# A two-helix minibinder against a Knr4/Smi1-like protein

The target, a Knr4/Smi1-like domain-containing protein from Bacilli: MWKENLNRVKKIEESYGDKINRGATNDEIAKFTKKIKKDLNIEFPKGYIEILKEINGLDFNGFVLYGVDEELMENRENIEQRVYGAIEYNEIWYDVEENKAYIFLGESNVSWYVYEKKTKLYWELDNPSGSEMYSFKKFSELFDKMLNDSLL

The starting design, a minibinder of 67 residues: MSERITKREADELRRAFRDIKLEQMRAIIDAFKSSDVPDADERIKAAFQALNEGERAFDEILQERLR

Predicted structure:
């Protein structure tokens, strides 16, 4: 279960004197959703948004969950970890036309974590080839696998 | 002098490398779009793949150095 694994990550971070980020607020989510629709004409999948309400981005052992871009956040100076912005990264990825089949939600040095627009499936893609490795119906399942991988 | 690094040091280096990679990706996009080269998308993709392979190699070095 992803919440159990996230708690393990949290305790490891706390043992080093660090904290994981707070969840995004409803106002931050509204700005985030509006901006990506305006800039890239996409909508973030609901499962990803629900997890962002629990934790706005994560960077643990090189495993990254993208979050609400920092310029859209309330009280940016109080962010525990740097947030790698989902809008910013999707803008970069979308300069390669084939990447527009996906919405990019996170990454590691070996994987991209994405949502496929046509099938509504979540994928772990090989970074950098883009080969589809594992599929999931729920973002929570993809996120749980990412967390498991980050824990060793 | 020890070659080992702490998790916090590895995290900081990994984040710094990722920031540099982002700057390089933006520069690559600008260069290929301003030059009107054929197959710009394919060339951008190849350049991004090279940057990502470099990041993987860097992370492997960090993992070897963890305490």
């Amino acid at each position: 279960m992803w919440k159990e694994n996230l708690n393990r990550v949290k305790k490891i971070e706390e043992s080093y004197g660090d904290k994981i980020n707070r969840g995004a607020t409803n106002d931050e989510i509204a700005k985030f959703t509006k901006k990506i629709k305006k800039d890239l004409n996409i909508e973030f999948p609901k499962g990803y948004i629900e997890i962002l309400k629990e934790i706005n981005g994560l960077d643990f052992n090189g495993f990254v969950l993208y979050g609400v871009d920092e310029e859209l956040m309330e009280n940016r100076e109080n962010i525990e970890q740097r947030v790698y912005g989902a809008i910013e990264y999707n803008e970069i990825w979308y300069d390669v036309e084939e990447n527009k089949a996906y919405i990019f939600l996170g990454e590691s040095n070996v994987s991209w974590y994405v949502y496929e627009k046509k099938t509504k499936l979540y994928w772990e893609l090989d970074n950098p080839s883009g080969s589809e490795m594992y599929s999931f119906k729920k973002f929570s399942e993809l996120f749980d696998k990412m967390l498991n991988d980050s824990l060793l | 002098m020890s070659e080992r690094i702490t998790k916090r040091e590895a995290d900081e280096l990994r984040r710094a490398f990722r920031d540099i990679k982002l700057e390089q990706m933006r520069a690559i996009i600008d260069a290929f779009k301003s030059s009107d080269v054929p197959d710009a998308d394919e060339r951008i993709k190849a350049a991004f793949q090279a940057l990502n392979e470099g990041e993987r190699a860097f992370d492997e070095i960090l993992q070897e150095r963890l305490r």

The site on the target combined helices bearing Y16, Y89, I92 and W93, strands bearing F60 and W112, and loops bearing V96, N127 and P128. Acidic residues, including D18, D59, E88, D95, E97, E98 and E107, were spread across it. The binder's first helix ran from the target's Y16 to its D95, while the second faced V96 and the P128 loop. All structures and binding outcomes here came from computational prediction, and none was measured in the laboratory.

## The second helix and the target's P128 loop

The first variant, E53L, was predicted to bind more tightly than the starting design. The binder's glutamate had only grazed target P128, whereas leucine packed against it. A proline ring offers a nonpolar surface, which probably suited leucine better than a carboxylate. Farther off, binder D41 gained a hydrogen bond to the backbone of target E97. This variant became the running best.

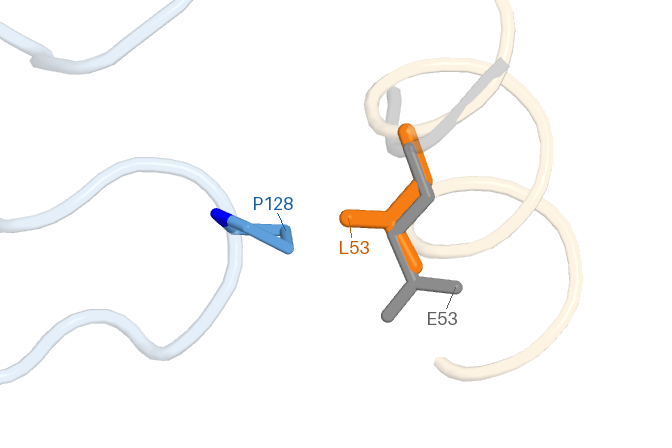
The binder's E53L mutation beside target P128, with the old side chain in gray, the new one in orange and the target in blue. Only one of the repeated predictions is pictured each time, with dashes for its possible hydrogen bonds; only those that persist from model to model count as bonds in the text.

Next door, N52M left predicted affinity about the same. The binder's asparagine had packed on target N127 and hydrogen-bonded to it. Methionine instead lay against target W93, W112 and P128, and binder R18 picked up a hydrogen bond to target Y84. The new contacts may have merely offset the lost polar one, and the mutation was not kept.

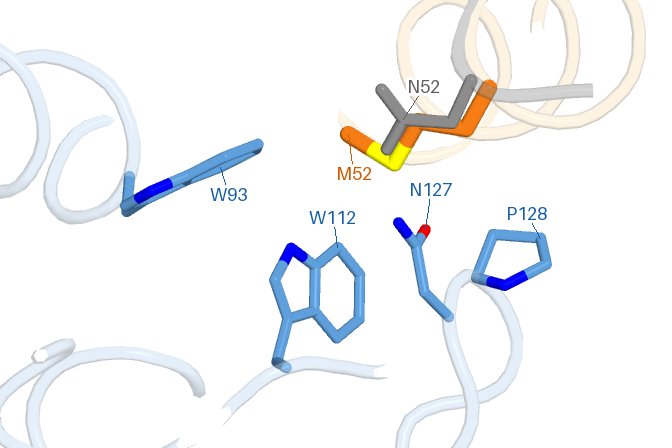
N52M on the binder, shown with target W93, W112, N127 and P128.

## Along the first helix and around the target's V96

With R14L, predicted affinity decreased. Arginine at this first-helix position had rested on target N61 and G62, but leucine only brushed G62. Binder R8 also lost its hydrogen bond to the backbone of target Y16. The shorter, branched side chain seemed a poor substitute for arginine's reach along this polar loop.

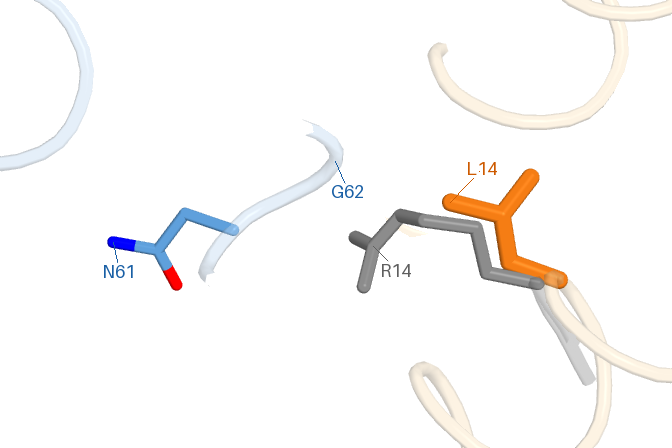
R14L on the binder, near target N61 and G62.

A variant combining K45E and L53E was predicted to bind more weakly than the running best. Binder K45 had packed on target V96 and E98 and formed a salt bridge with E98, while its replacement just skimmed target P128 and S129. The return to glutamate at 53 removed the packing on P128, and binder M25 and I29 both lost touch with target I92. Placing an acid near E98 was plausibly unfavorable, but the variant also undid the earlier leucine gain, so K45E could not be judged alone.

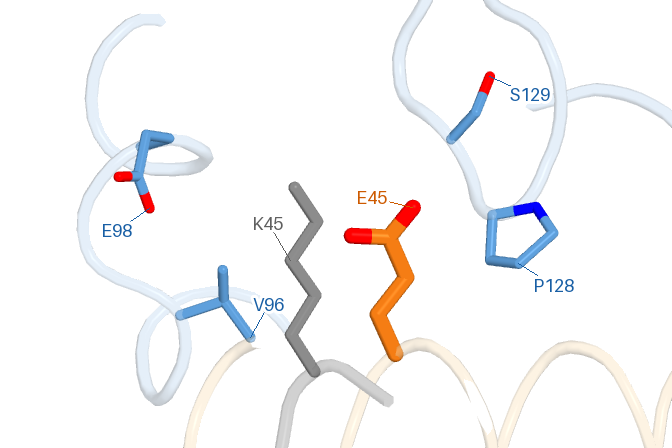
The binder's K45E mutation with target V96, E98, P128 and S129.

I29M also lowered predicted affinity. Both residues packed on target I92 and D95, so the local contacts did not explain the result, although binder D41 lost its hydrogen bond to the backbone of target E97. Isoleucine's more rigid, branched shape may have fitted better than flexible methionine.

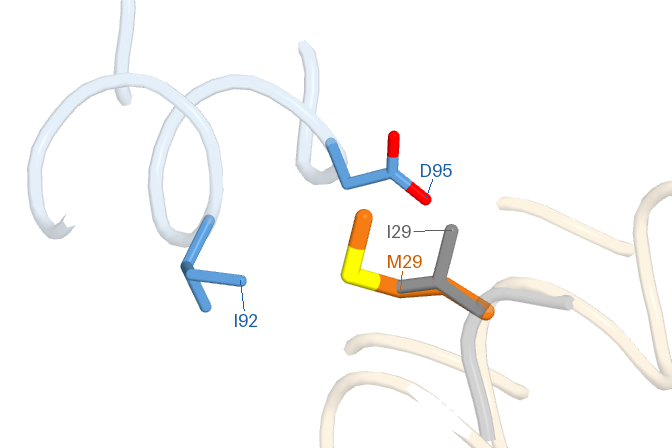
I29M on the binder, beside target I92 and D95.

Near the start of the first helix, K7T made no appreciable difference to predicted binding. Lysine had formed a salt bridge with target E13 and packed on Y16, whereas threonine scarcely reached target N61. Binder R8 now packed on target Y16, and binder N52 on target P128, which may have compensated. The running best retained K7.

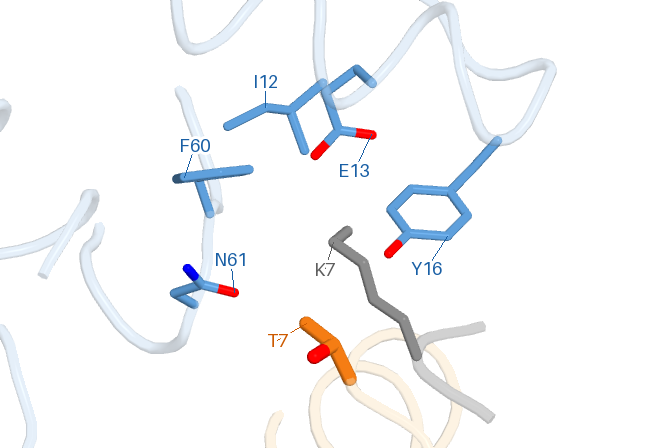
The binder's K7T mutation with target I12, E13, Y16, F60 and N61.

The D41V variant was predicted to bind more weakly. Aspartate, early in the binder's second helix, had hydrogen-bonded to the backbone of target E97. Valine has no side-chain group able to do this, and it made only glancing contact with target D95, V96 and E97. Binder F48 also came away from target V96. Removing a negative charge near these acids was apparently not enough when the polar contact went with it.

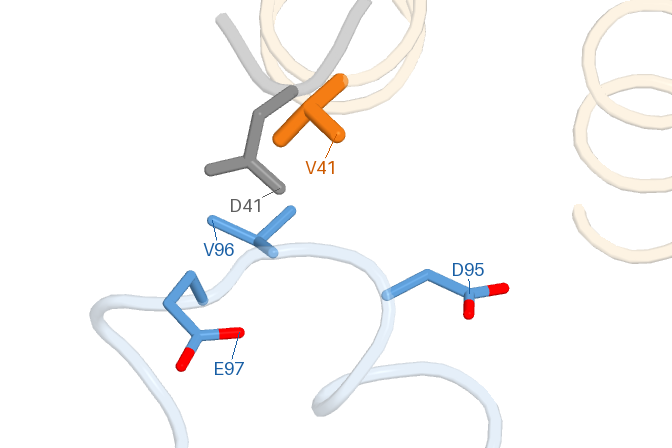
D41V on the binder, facing target D95, V96 and E97.

Predicted affinity held roughly steady with R8Q. Glutamine preserved the binder's hydrogen bond to the backbone of target Y16 but gave up the salt bridge with target D18. That charge pair therefore seemed to contribute little, as is common where water competes for both partners. The mutation was not carried forward.

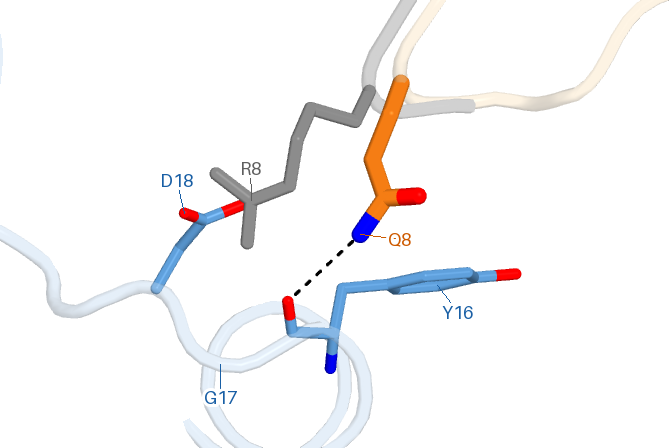
The binder's R8Q mutation near target Y16, G17 and D18.

At the other end of that helix, K33Y was likewise predicted to bind about as tightly as the running best. Lysine's salt bridge with target D95 gave way to a faint touch from tyrosine, and binder I29 lost its packing on target I92. The model appeared tolerant of these losses, but the ring found no surface to cover, and K33 stayed.

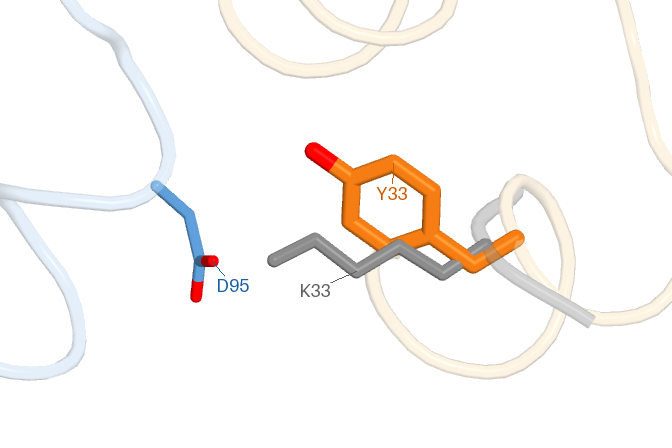
K33Y on the binder, with target D95.

## The target's aromatic residues and the acids beside them

N52L increased predicted affinity. The binder gave up asparagine's hydrogen bond and packing with target N127, and leucine settled against target W93, W112 and P128. Binder R18 also gained a hydrogen bond to target Y84. Methionine had made the same contacts without a gain, so the list of partners could not explain the difference. Leucine may have matched the space more closely, or lost less freedom of movement on binding. The running best now carried N52L and E53L.

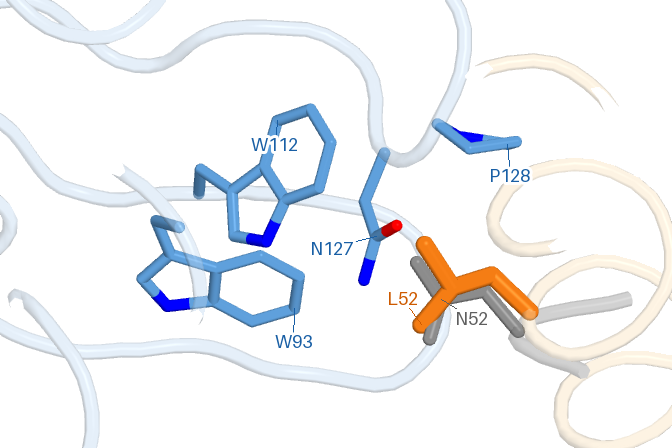
The binder's N52L mutation among target W93, W112, N127 and P128.

Together, R15K and M25F reduced predicted affinity. Binder R15 had formed a salt bridge with target D59, while lysine only packed against it. At binder position 25, phenylalanine touched target I92 and W93 just as methionine had. The lost charge pair or the fit of a bulkier, rigid ring could have been responsible, and neither mutation was tried separately.

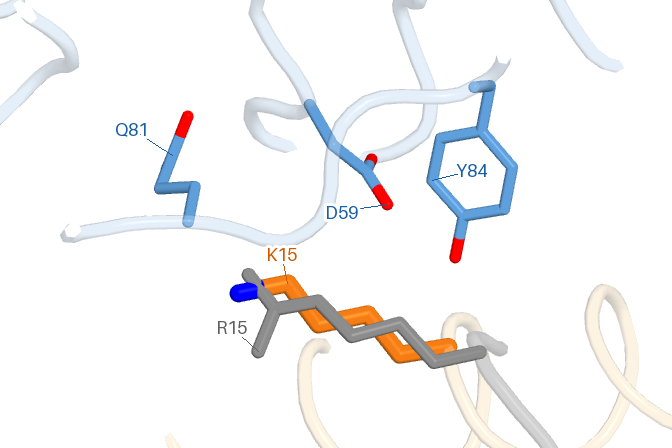
R15K on the binder, shown with target D59, Q81 and Y84.

R18M produced little change in predicted affinity. The binder's arginine had formed salt bridges with target D59 and E107, and had both hydrogen-bonded to and packed on target Y84. Methionine kept only the packing. Elsewhere, binder L52 shifted from target W93 and W112 to N109, and binder I44 replaced F48 against target V96. The contacts did not explain why so much rearrangement cost so little, and R18 was retained.

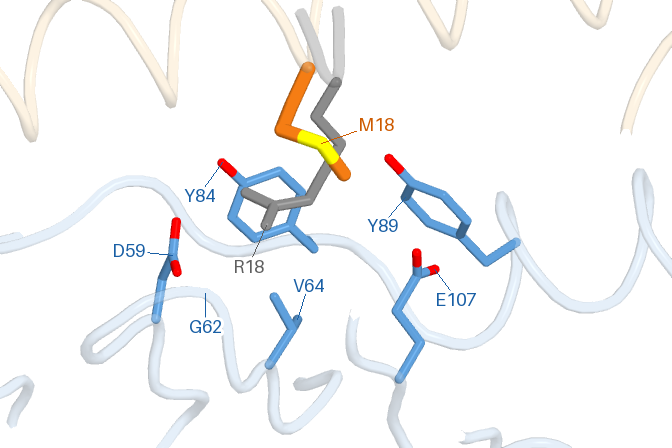
The binder's R18M mutation with target D59, G62, V64, Y84, Y89 and E107.

Predicted binding was also essentially unchanged by R26H. Binder R26 had packed on target E88 and I92 and formed a salt bridge with E88. Histidine hydrogen-bonded to E88 and still packed on I92, suggesting that a polar ring could stand in for a full positive charge. It was not adopted.

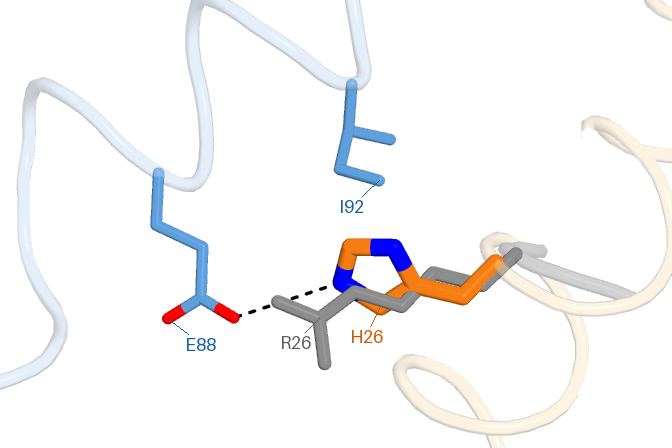
R26H on the binder, beside target E88 and I92.

## Charged residues around the hydrophobic center

The variant carrying R8E and E55Q was predicted to bind more weakly. Glutamate at binder position 8 made no lasting contact, losing both the hydrogen bond to target Y16's backbone and the salt bridge with D18. Glutamine at 55 removed a like-charge pairing with target E107 but hardly touched N109. The salt bridges from binder R15 to target D59 and from binder R18 to target E107 disappeared, as did the packing of binder F48 on target W93. Repulsion from target D18 was a plausible cause, though the paired mutations left this unproven.

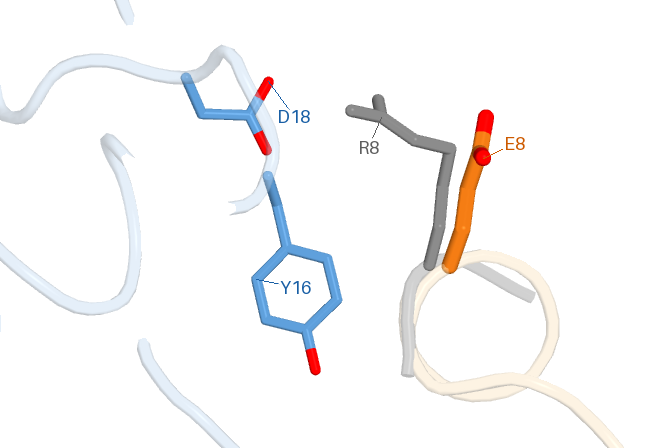
The binder's R8E mutation near target Y16 and D18.

With R8K alone, predicted affinity stayed about level. Lysine reproduced both the hydrogen bond to target Y16's backbone and the salt bridge with D18. Arginine, lysine and glutamine can all donate hydrogen bonds from their side chains, which may be why each served here. The running best kept R8.

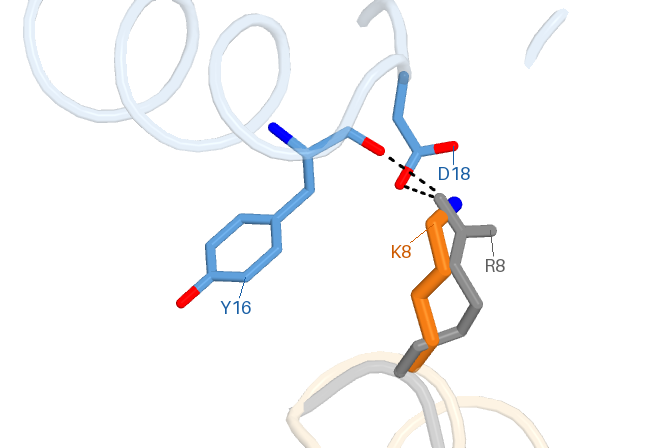
R8K on the binder, with target Y16 and D18.

Combining R26Y and D41N raised predicted affinity. Tyrosine at binder position 26 retained the packing on target E88 and I92, and replaced the salt bridge to E88 with a hydrogen bond. Binder D41 had by now been making only slight contact with target D95, whereas asparagine packed on target E97 and hydrogen-bonded to its backbone and to E98. An amide can donate hydrogen bonds without bringing negative charge to an acidic patch, which may have helped. Meanwhile, binder K45 lost its packing and salt bridge with target E98, and binder R18 its salt bridge with target E107. Neither mutation could be credited alone, and both entered the running best.

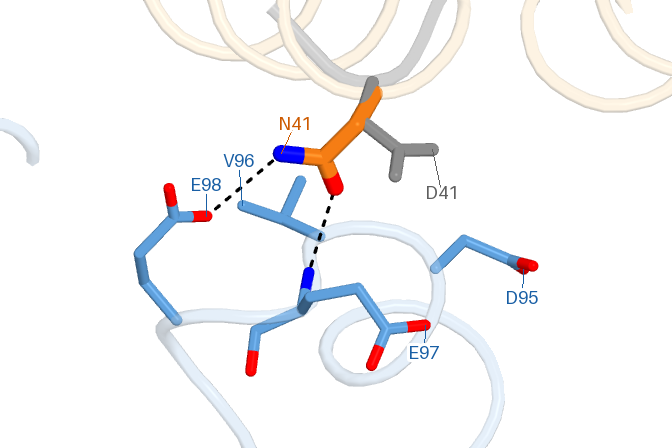
The binder's D41N mutation facing target D95, V96, E97 and E98.

L22E had no clear effect on predicted affinity. The binder's leucine had packed on target Y89. Glutamate hydrogen-bonded to that tyrosine and formed a salt bridge with target R82, but also sat close to the negative charge of target E88. These gains and costs may have cancelled, and L22 remained.

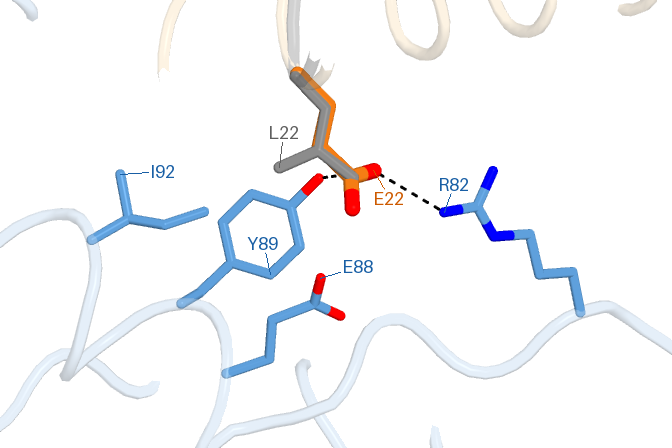
L22E on the binder, among target R82, E88, Y89 and I92.

Predicted affinity fell with K45V. Both lysine and valine packed on target V96, and a like-charge pairing between binder E42 and target E98 even disappeared, so the contacts did not account for the decrease. Lysine's positive charge may have helped near the target's acids without a direct salt bridge, and valine is also less favorable in a helix.

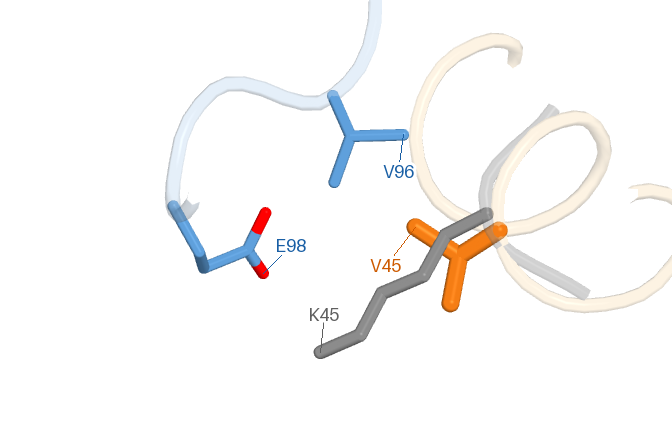
The binder's K45V mutation with target V96 and E98.

L52F was predicted to weaken binding. Phenylalanine touched target W93, W112 and P128, as leucine had, but binder F48 lost its packing on target W93 and binder R56 its packing on target V110. The larger ring may have crowded its neighbors out of position.

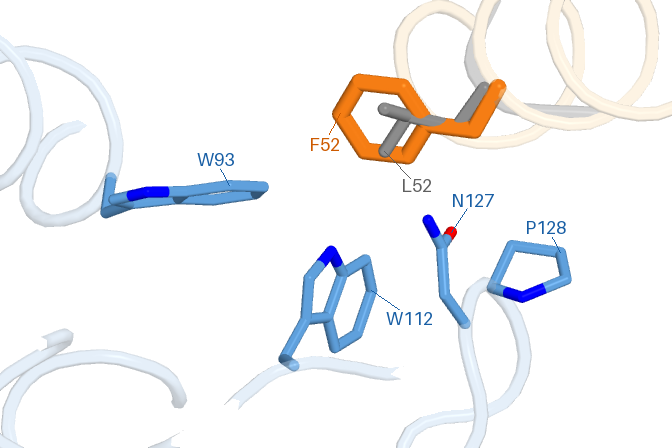
L52F on the binder, shown with target W93, W112, N127 and P128.

## The whole interface

The best design overall carried R26Y, D41N, N52L and E53L. It was predicted to bind far more tightly than the starting design, and its interface was modelled with confidence.

Its sequence: MSERITKREADELRRAFRDIKLEQMYAIIDAFKSSDVPDANERIKAAFQALLLGERAFDEILQERLR

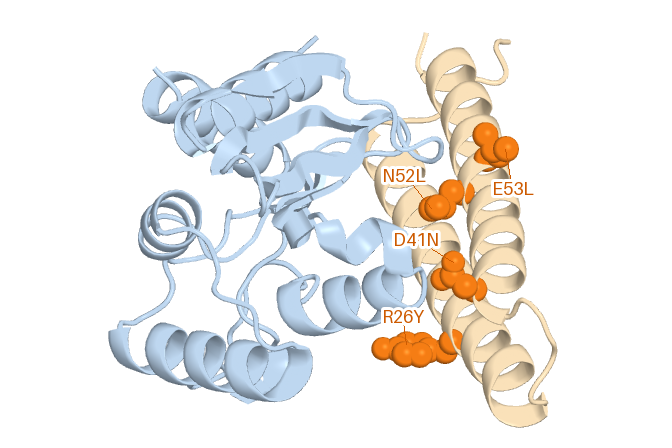
The final complex, with the target in pale blue, the binder in pale orange and the side chains that differ from the start as orange spheres.

The predictions favored a closely fitted hydrophobic center. Binder M25, I29 and F48 covered target I92, W93 and V96 between them, with L52 against target W93, W112 and P128, and L53 on P128. Shape seemed to matter as much as hydrophobicity: at 52, leucine was favored over asparagine, methionine and phenylalanine, and at 29, isoleucine over methionine.

Around that center, the predictions favored basic residues or neutral hydrogen-bond donors facing the target's acids. These included Y26 and N41 as a pair, along with K45, and R14 was preferred to leucine on the target's N61 loop. Binder positions 7, 8, 18, 22 and 33 each tolerated a substitution, so individual salt bridges were often dispensable. The choices to avoid were valine at 41 or 45, leucine at 14, methionine at 29, phenylalanine at 52 and glutamate at 53. Acids at 8 or 45, and lysine at 15 with phenylalanine at 25, also looked unfavorable, though each appeared only in a double mutant.